# Designing a minibinder for small ubiquitin-related modifier 1

The target is small ubiquitin-related modifier 1: MSDQEAKPSTEDLGDKKEGEYIKLKVIGQDSSEIHFKVKMTTHLKKLKESYCQRQGVPMNSLRFLFEGQRIADNHTPKELGMEEEDVIEVYQEQTGGHSTV

The starting binder is: SKKERRRELKRMIKFAERKINERYMFIANPEKYPLLDEENPEKALREMIKEYKEILKELKKLQ

Computed backbone of the complex, before any changes:
């Protein structure tokens, strides 16, 4: 008899396919949410492209922030320390100058 | 303790049931719940459901 009698195995409770993904909430300025399931090693360019396609806007028209930091195309959830249910905030790109010309 | 383990099993059963229901909702609402890195997102979600159903079956045997 193992020392874990009457205790279910946590590894058998793991969803092997599900465990490969985390869910990230992408929240737009209109309060809309899209919940992306991504692998920890997915390049977040793919999330950004999918979001822009669904919103019908060009890729370069939006910036994506995680904890106030801009998400680059080659970032992954693993590199940024993202966890299940983490939030990505989306803003309009506003890198242009404010000159009167 | 045996009482504490039965309470833990009940929580795990409810967890698995919730995950199944959520995955069915994801299948029904792919615009709001996209699954990236999958050629066939519905198939992947149904595999997750199958895994949870197998887990649920085993947990219910332990009650």
């Amino acid at each position: 008899m193992s020392d874990q009698e009457a205790k279910p195995s946590t590894e058998d409770l793991g969803d092997k396919k599900e465990g490969e993904y985390i869910k990230l909430k992408v929240i737009g300025q209109d309060s809309s949410e899209i919940h992306f399931k991504v692998k920890m090693t997915t390049h977040l360019k793919k999330l950004k492209e999918s979001y822009c396609q669904r919103q019908g806007v060009p890729m370069n028209s939006l910036r994506f922030l995680f904890e106030g930091q801009r998400i680059a195309d080659n970032h992954t959830p693993k590199e940024l320390g993202m966890e299940e249910e983490d939030v990505i905030e989306v803003y309009q790109e506003q890198t242009g100058g404010h000159s009167t010309v | 303790s045996k009482k504490e383990r039965r309470r833990e099993l009940k929580r795990m059963i409810k967890f698995a049931e919730r995950k199944i229901n959520e995955r069915y909702m994801f299948i029904a609402n792919p615009e709001k719940y996209p699954l990236l890195d999958e050629e066939n997102p519905e198939k992947a979600l149904r595999e997750m459901i199958k895994e949870y159903k197998e887990i649920l079956k085993e947990l219910k045997k332990l009650q």

All structures and outcomes here are computed predictions, and none is measured.

1. What does K14R+P34V+K61A do, given that the binder's strand residue P34 rests on target I34, F36 and R54, while both helical lysines lack steady contacts? Predicted affinity increases, making this the best design so far. V34 keeps a backbone hydrogen bond to target K37 and adds one to H35. Valine has the amide hydrogen that proline lacks, so better strand pairing is a likely contributor.

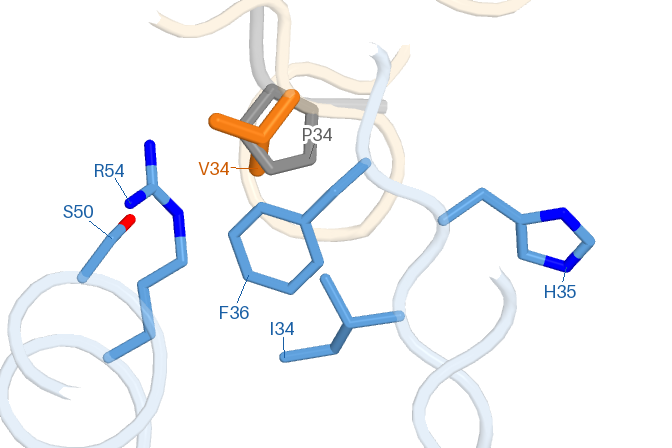
P34V beside target H35, F36 and R54, with the old side chain gray, the new one orange and target residues blue. The close-ups each come from a single predicted structure, whose polar contacts are dashed; the description keeps to bonds found in a majority of the models.

2. Binder loop residue L36 nestles among target F36, V38, K46 and L47, K32 pairs with target H35's backbone, and E51 has no steady partner, so how does K32A+L36V+E51A fare? It comes out behind in the prediction and is dropped. V36 keeps the same neighbors but may fill the space less well, and binder D37 loses its hydrogen bond to target T42.

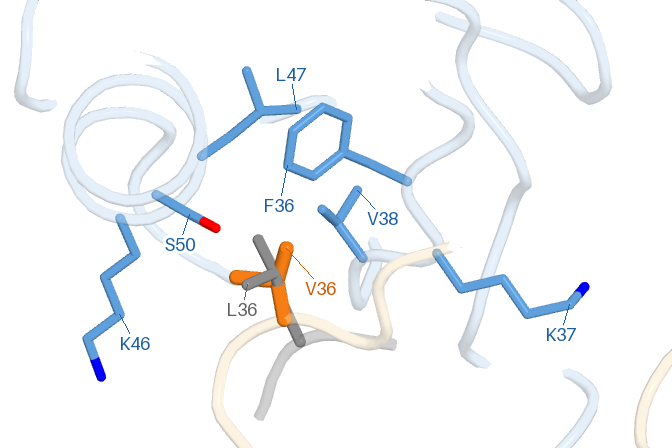
L36V among target F36, V38, K46 and L47.

3. What about K32R+V34A+D37E, which alters both backbone partners of target H35 and the loop aspartate that bonds to target T42 and K46? Predicted affinity decreases sharply, and the binder cannot be placed reliably. A longer acid at 37 might misalign those polar bonds, though no mutation is isolated.

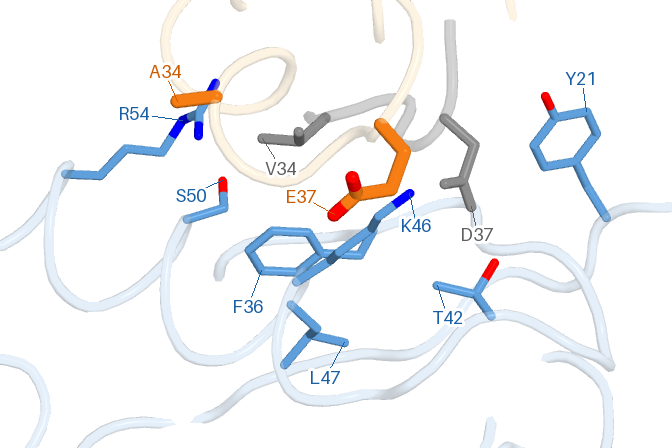
V34A+D37E laid onto the earlier pose, near target F36, T42 and K46.

4. Binder V34 and L36 both lean on target F36, while E31 grazes target I34 and R54, so what follows from E31L+V34D+L36Q? This candidate is expected to be a much weaker binder, with no dependable placement. Burying a charge and an amide against a hydrophobic surface is probably costly.

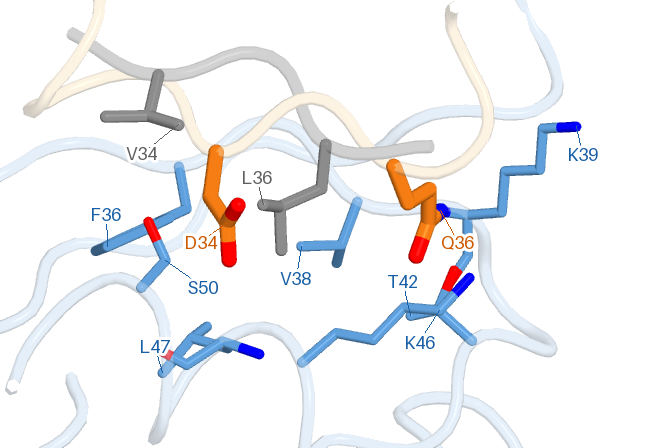
V34D+L36Q laid onto the earlier pose, near target F36, V38 and L47.

5. How does E22R+K32Q+L35I play out, where helix residue E22 forms salt bridges with target K23 and K37, K32 pairs with target H35, and L35 lies against target Y21 and K37? The predicted effect is strongly negative, and the binding arrangement becomes uncertain. Repulsion between arginine and the target's lysines is one plausible cause.

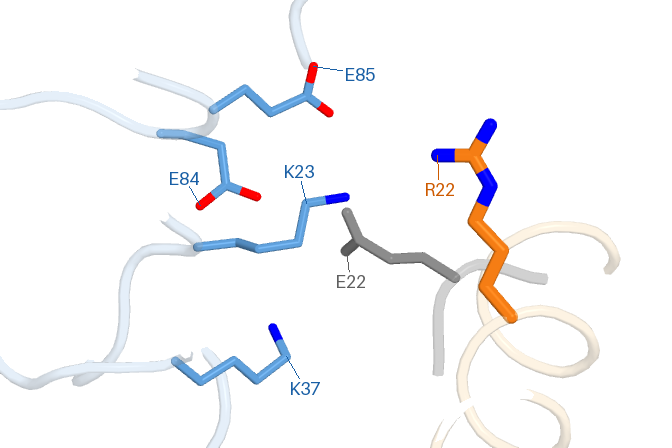
E22R near target K23, K37, E84 and E85.

6. In the binder's first helix, R5 sits near target K7 and F26 covers target K23 and K37, while loop residue E38 bonds to target K17 and Y21. Where does R5K+F26K+E38D land? Far behind in the prediction, without a trustworthy pose. Replacing a ring with a positive charge between lysines may be responsible.

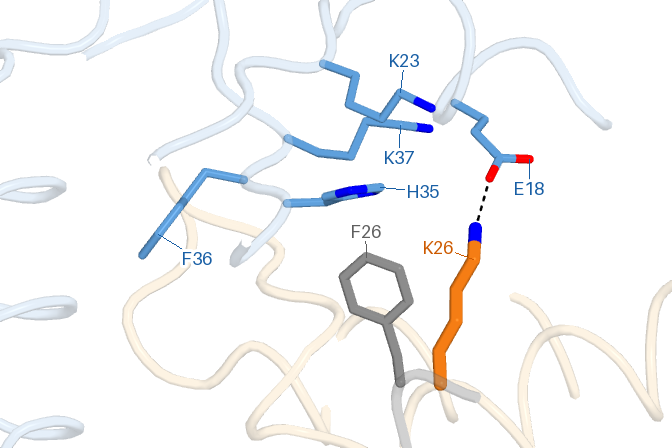
F26K near target K23, H35 and K37.

7. What happens with E22Q+A44E+L59F, which changes the acid bridging target K23 and K37, plus second-helix residues that brush target K17 and touch P8, respectively? Predicted affinity decreases. Q22 offers only a hydrogen bond to target K37, F59 meets target L13, and binder E38 loses its bridge to target K17. Lost charge pairing may explain the decline.

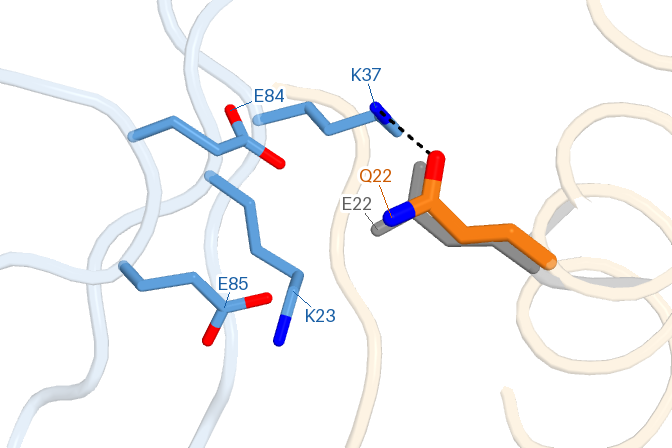
E22Q near target K23 and K37.

8. Binder R23 bridges to target E18 but sits near K37, R5 is near target K7, and M48 rests on target K17 and Y21. What should we expect from R5K+R23N+M48V? It comes out ahead in the prediction and is carried forward. N23 only skims the target, V48 touches target E18, and binder K19 gains a bridge to target E84. Removing arginine's charge from beside target K37 plausibly helps.

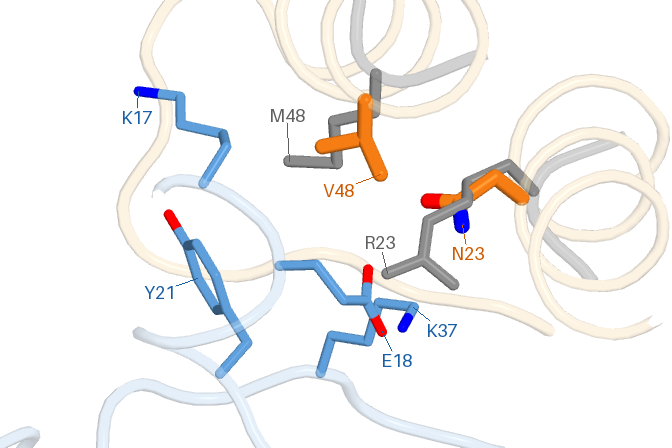
R23N+M48V near target K17, E18, Y21 and K37.

9. With binder F26 now spanning target K23, H35, F36 and K37, and Y52 against target E18, what does F26R+Y52F bring? A large decrease in predicted affinity, and no reliable placement. Arginine probably suits this lysine-flanked site as poorly as lysine does, although the lost hydroxyl at 52 could also matter.

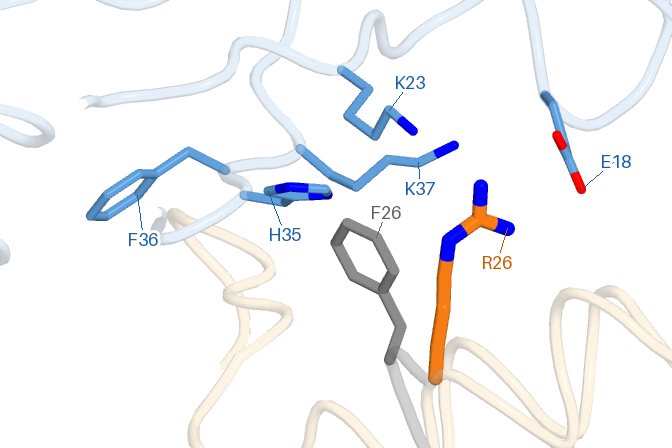
F26R near target K23, H35, F36 and K37.

10. What if N23R+V34P+V48M restores starting residues where N23 skims target E18 and K37, V34 pairs with target H35 and K37, and V48 touches target E18? The predicted effect is strongly negative. M48 regains target K17 and Y21, and R23 its bridge to E18. However, proline forfeits the bond to target H35 and arginine again approaches target K37, both likely penalties.

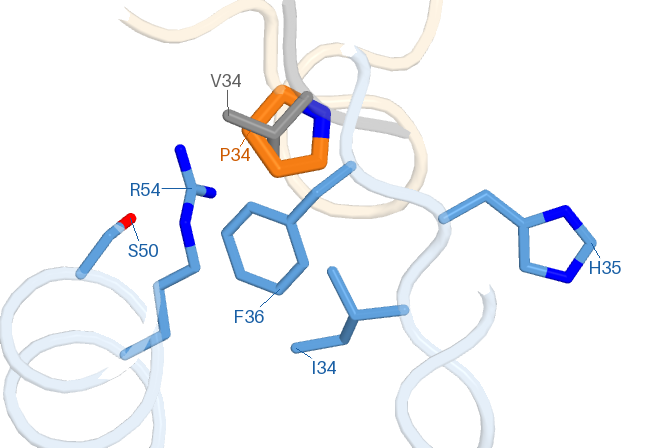
V34P beside target I34, H35, F36 and R54.

11. How does N23W+F26Q+E51N compare, replacing the ring spread over target K23, H35, F36 and K37 along with light contacts from N23 to target E18 and K37 and from E51 to target D15 and K16? It falls far behind in the prediction. W23 and N51 hydrogen-bond to target E18 and D15, respectively, but Q26 retains only K37. The new bonds apparently cannot replace the ring's packing.

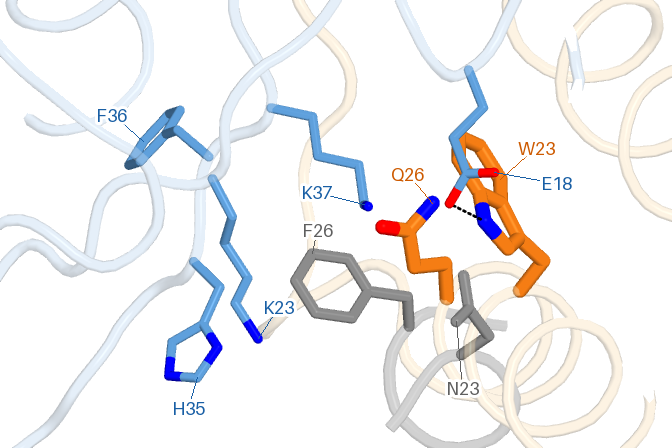
N23W+F26Q near target E18, K23, H35 and K37.

12. First-helix F15 has no steady partner and V48 touches target E18, so what does F15Y+V48M do? Predicted affinity increases, and this becomes the best design so far. Y15 reaches target T10 and L13, M48 spreads across target K17, E18 and Y21, and binder N23 now hydrogen-bonds to target E18 and K37. Broader packing at either position could account for the gain.

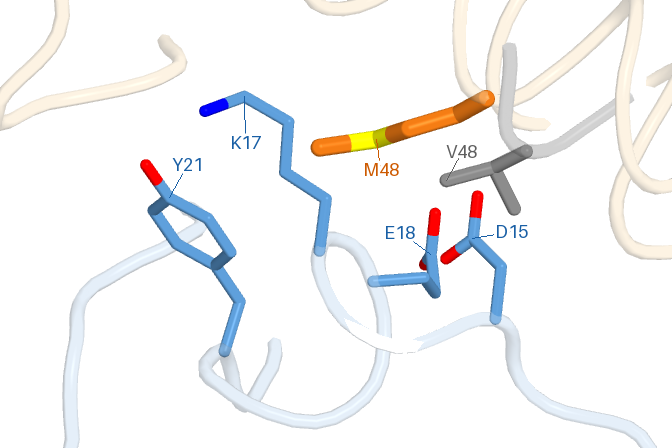
V48M near target K17, E18 and Y21.

13. What comes of K5E+F26Q+P30A, when K5 is free, F26 lies on target K23, H35 and K37, and loop residue P30's backbone bonds to target R54? The candidate is expected to be a far weaker binder. A30 preserves that bond and Q26 hydrogen-bonds to target K37, so suspicion again falls on the missing ring.

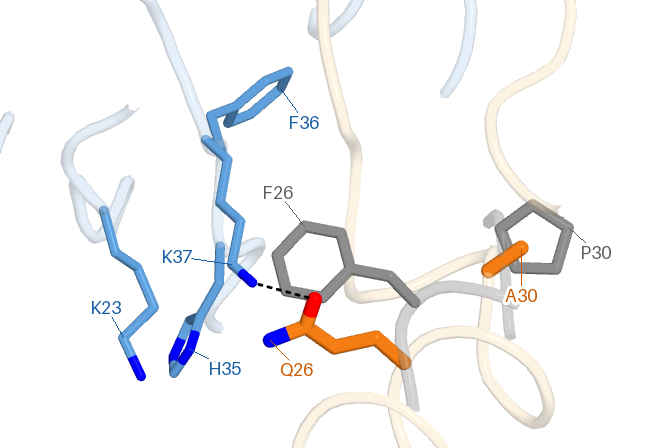
F26Q+P30A with target K23, H35, F36 and K37.

14. Does K5R+K10R matter, at first-helix positions with no lasting target contact? Predicted affinity is essentially unchanged, and the mutations are not kept. The arginines preserve the charge and find no steady partners either.

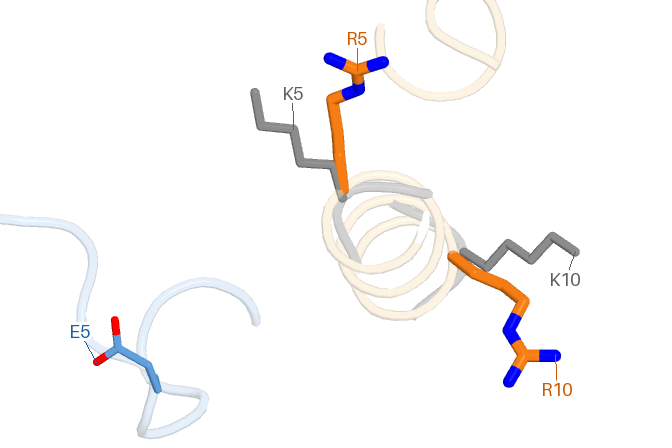
K5R+K10R with target E5.

15. Binder N23 hydrogen-bonds to target E18 and K37, and A44 grazes target K17, so which way does N23Y+A44S go? The predicted effect is negative. Y23 lies against both partners but bonds only to E18, while S44 changes little. Compact asparagine may fit better between these opposite charges.

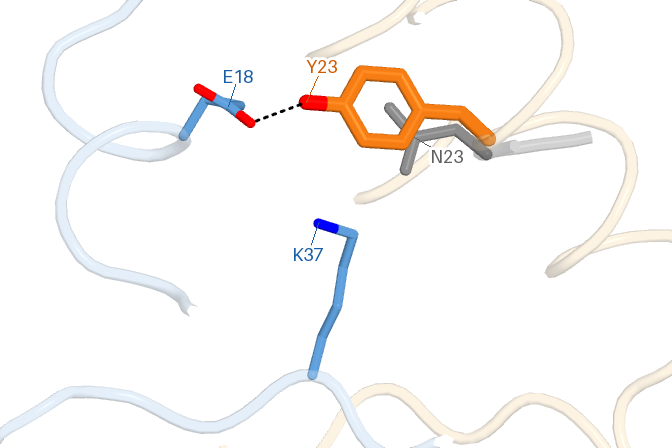
N23Y near target E18 and K37.

16. What about K5R+Y15E+E51D, with K5 free, Y15 on target T10 and L13, and E51 against the like-charged target D15? It is expected to be a stronger binder and is carried forward. E15 still touches target T10, D51 moves to target K16, and binder R18 gains a bridge to target E85. Better charge placement is a reasonable inference, though the credit cannot be divided.

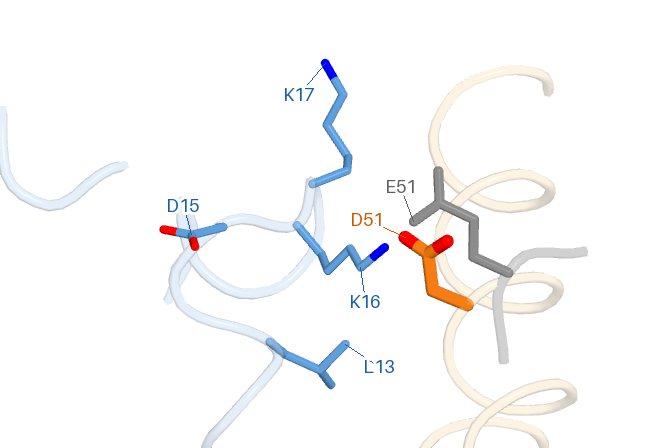
E51D near target D15, K16 and K17.

17. How does E31T+V34A+E38D fare, where E31's backbone bonds to target R54, V34 rests on target F36 and R54, and E38 bonds to target K17 and Y21? It comes out about level in the prediction and is not adopted. The hydrogen bonds and salt bridge survive, and A34 still touches target F36. Backbone pairing seems to matter more than size at 34.

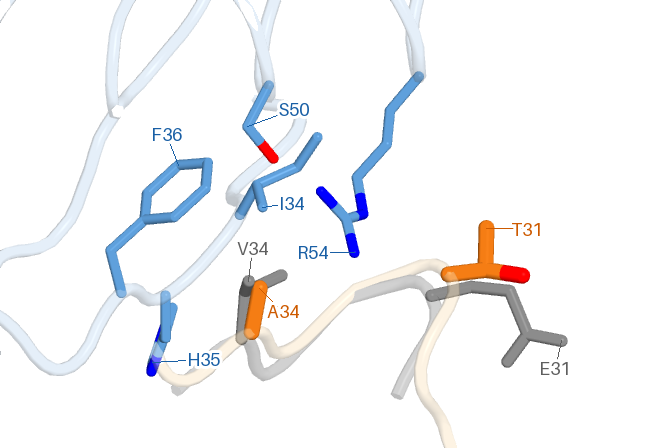
E31T+V34A near target H35, F36 and R54.

18. Binder E15 touches target T10, E22 lies on target K23 and bridges to K37, and K32 pairs with target H35. What does E15Q+E22N+K32Q yield? Predicted affinity decreases. Q32 keeps its backbone bond, but Q15 disengages and N22 merely brushes target K23. As with glutamine at 22, the lost salt bridge is a likely cost.

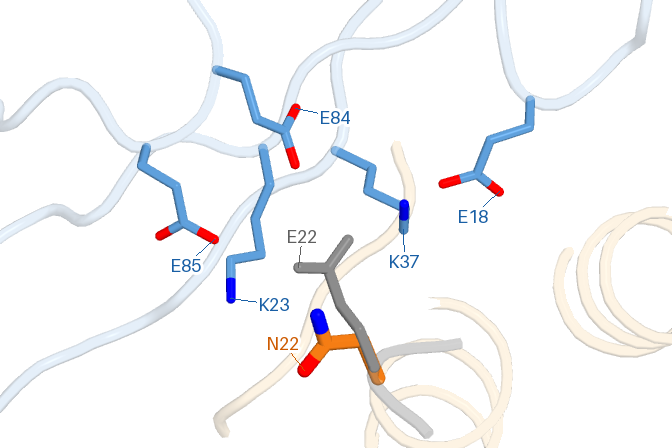
E22N near target K23 and K37.

19. What results from A16R+F26S+K32F, given that A16 grazes target T10, F26 covers target K23, H35, F36 and K37, and K32 pairs with target H35? It comes out far behind in the prediction, and the binder shifts position. F32 keeps the backbone bond, while R16 just reaches target G14 and S26 hardly meets target K37. Serine is probably too small to replace the ring.

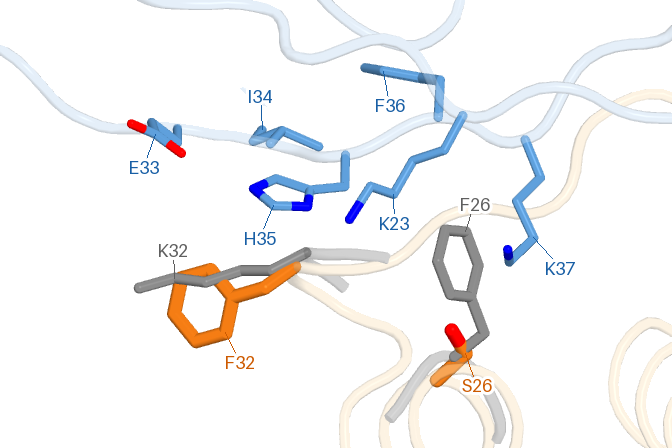
F26S+K32F near target K23, H35, F36 and K37.

The best design overall is candidate 16, predicted to bind far more strongly than the start: SKKERRRELKRMIREAERKINENYMFIANPEKYVLLDEENPEKALREMIKDYKEILKELKALQ

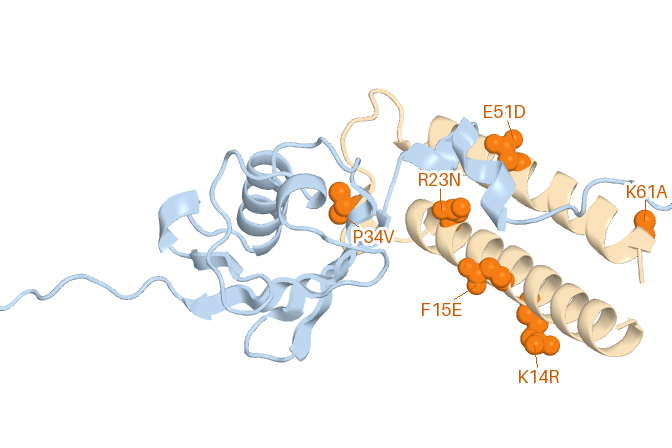
The final complex, with the target pale blue, the binder pale orange and side chains that differ from the start as orange spheres.

So what does this target want? The predictions favor a binder strand that pairs with the backbone of target H35 and K37, with valine or alanine at 34 and leucine at 36 against the hydrophobic surface around target F36. They favor phenylalanine at binder position 26, since every candidate replacing it falls far behind, although always alongside other mutations.

Around that core, they favor E22 facing the target's lysines, a compact, neutral N23, D37 beside target T42 and K46, and an acid at 38 near target K17. Binder M48, lying across target K17, E18 and Y21, also fits, though its own contribution is less certain. The predictions discourage proline at 34, polar or charged residues at 26, 34 and 36, loss of the acid at 22, and bulky residues at 23.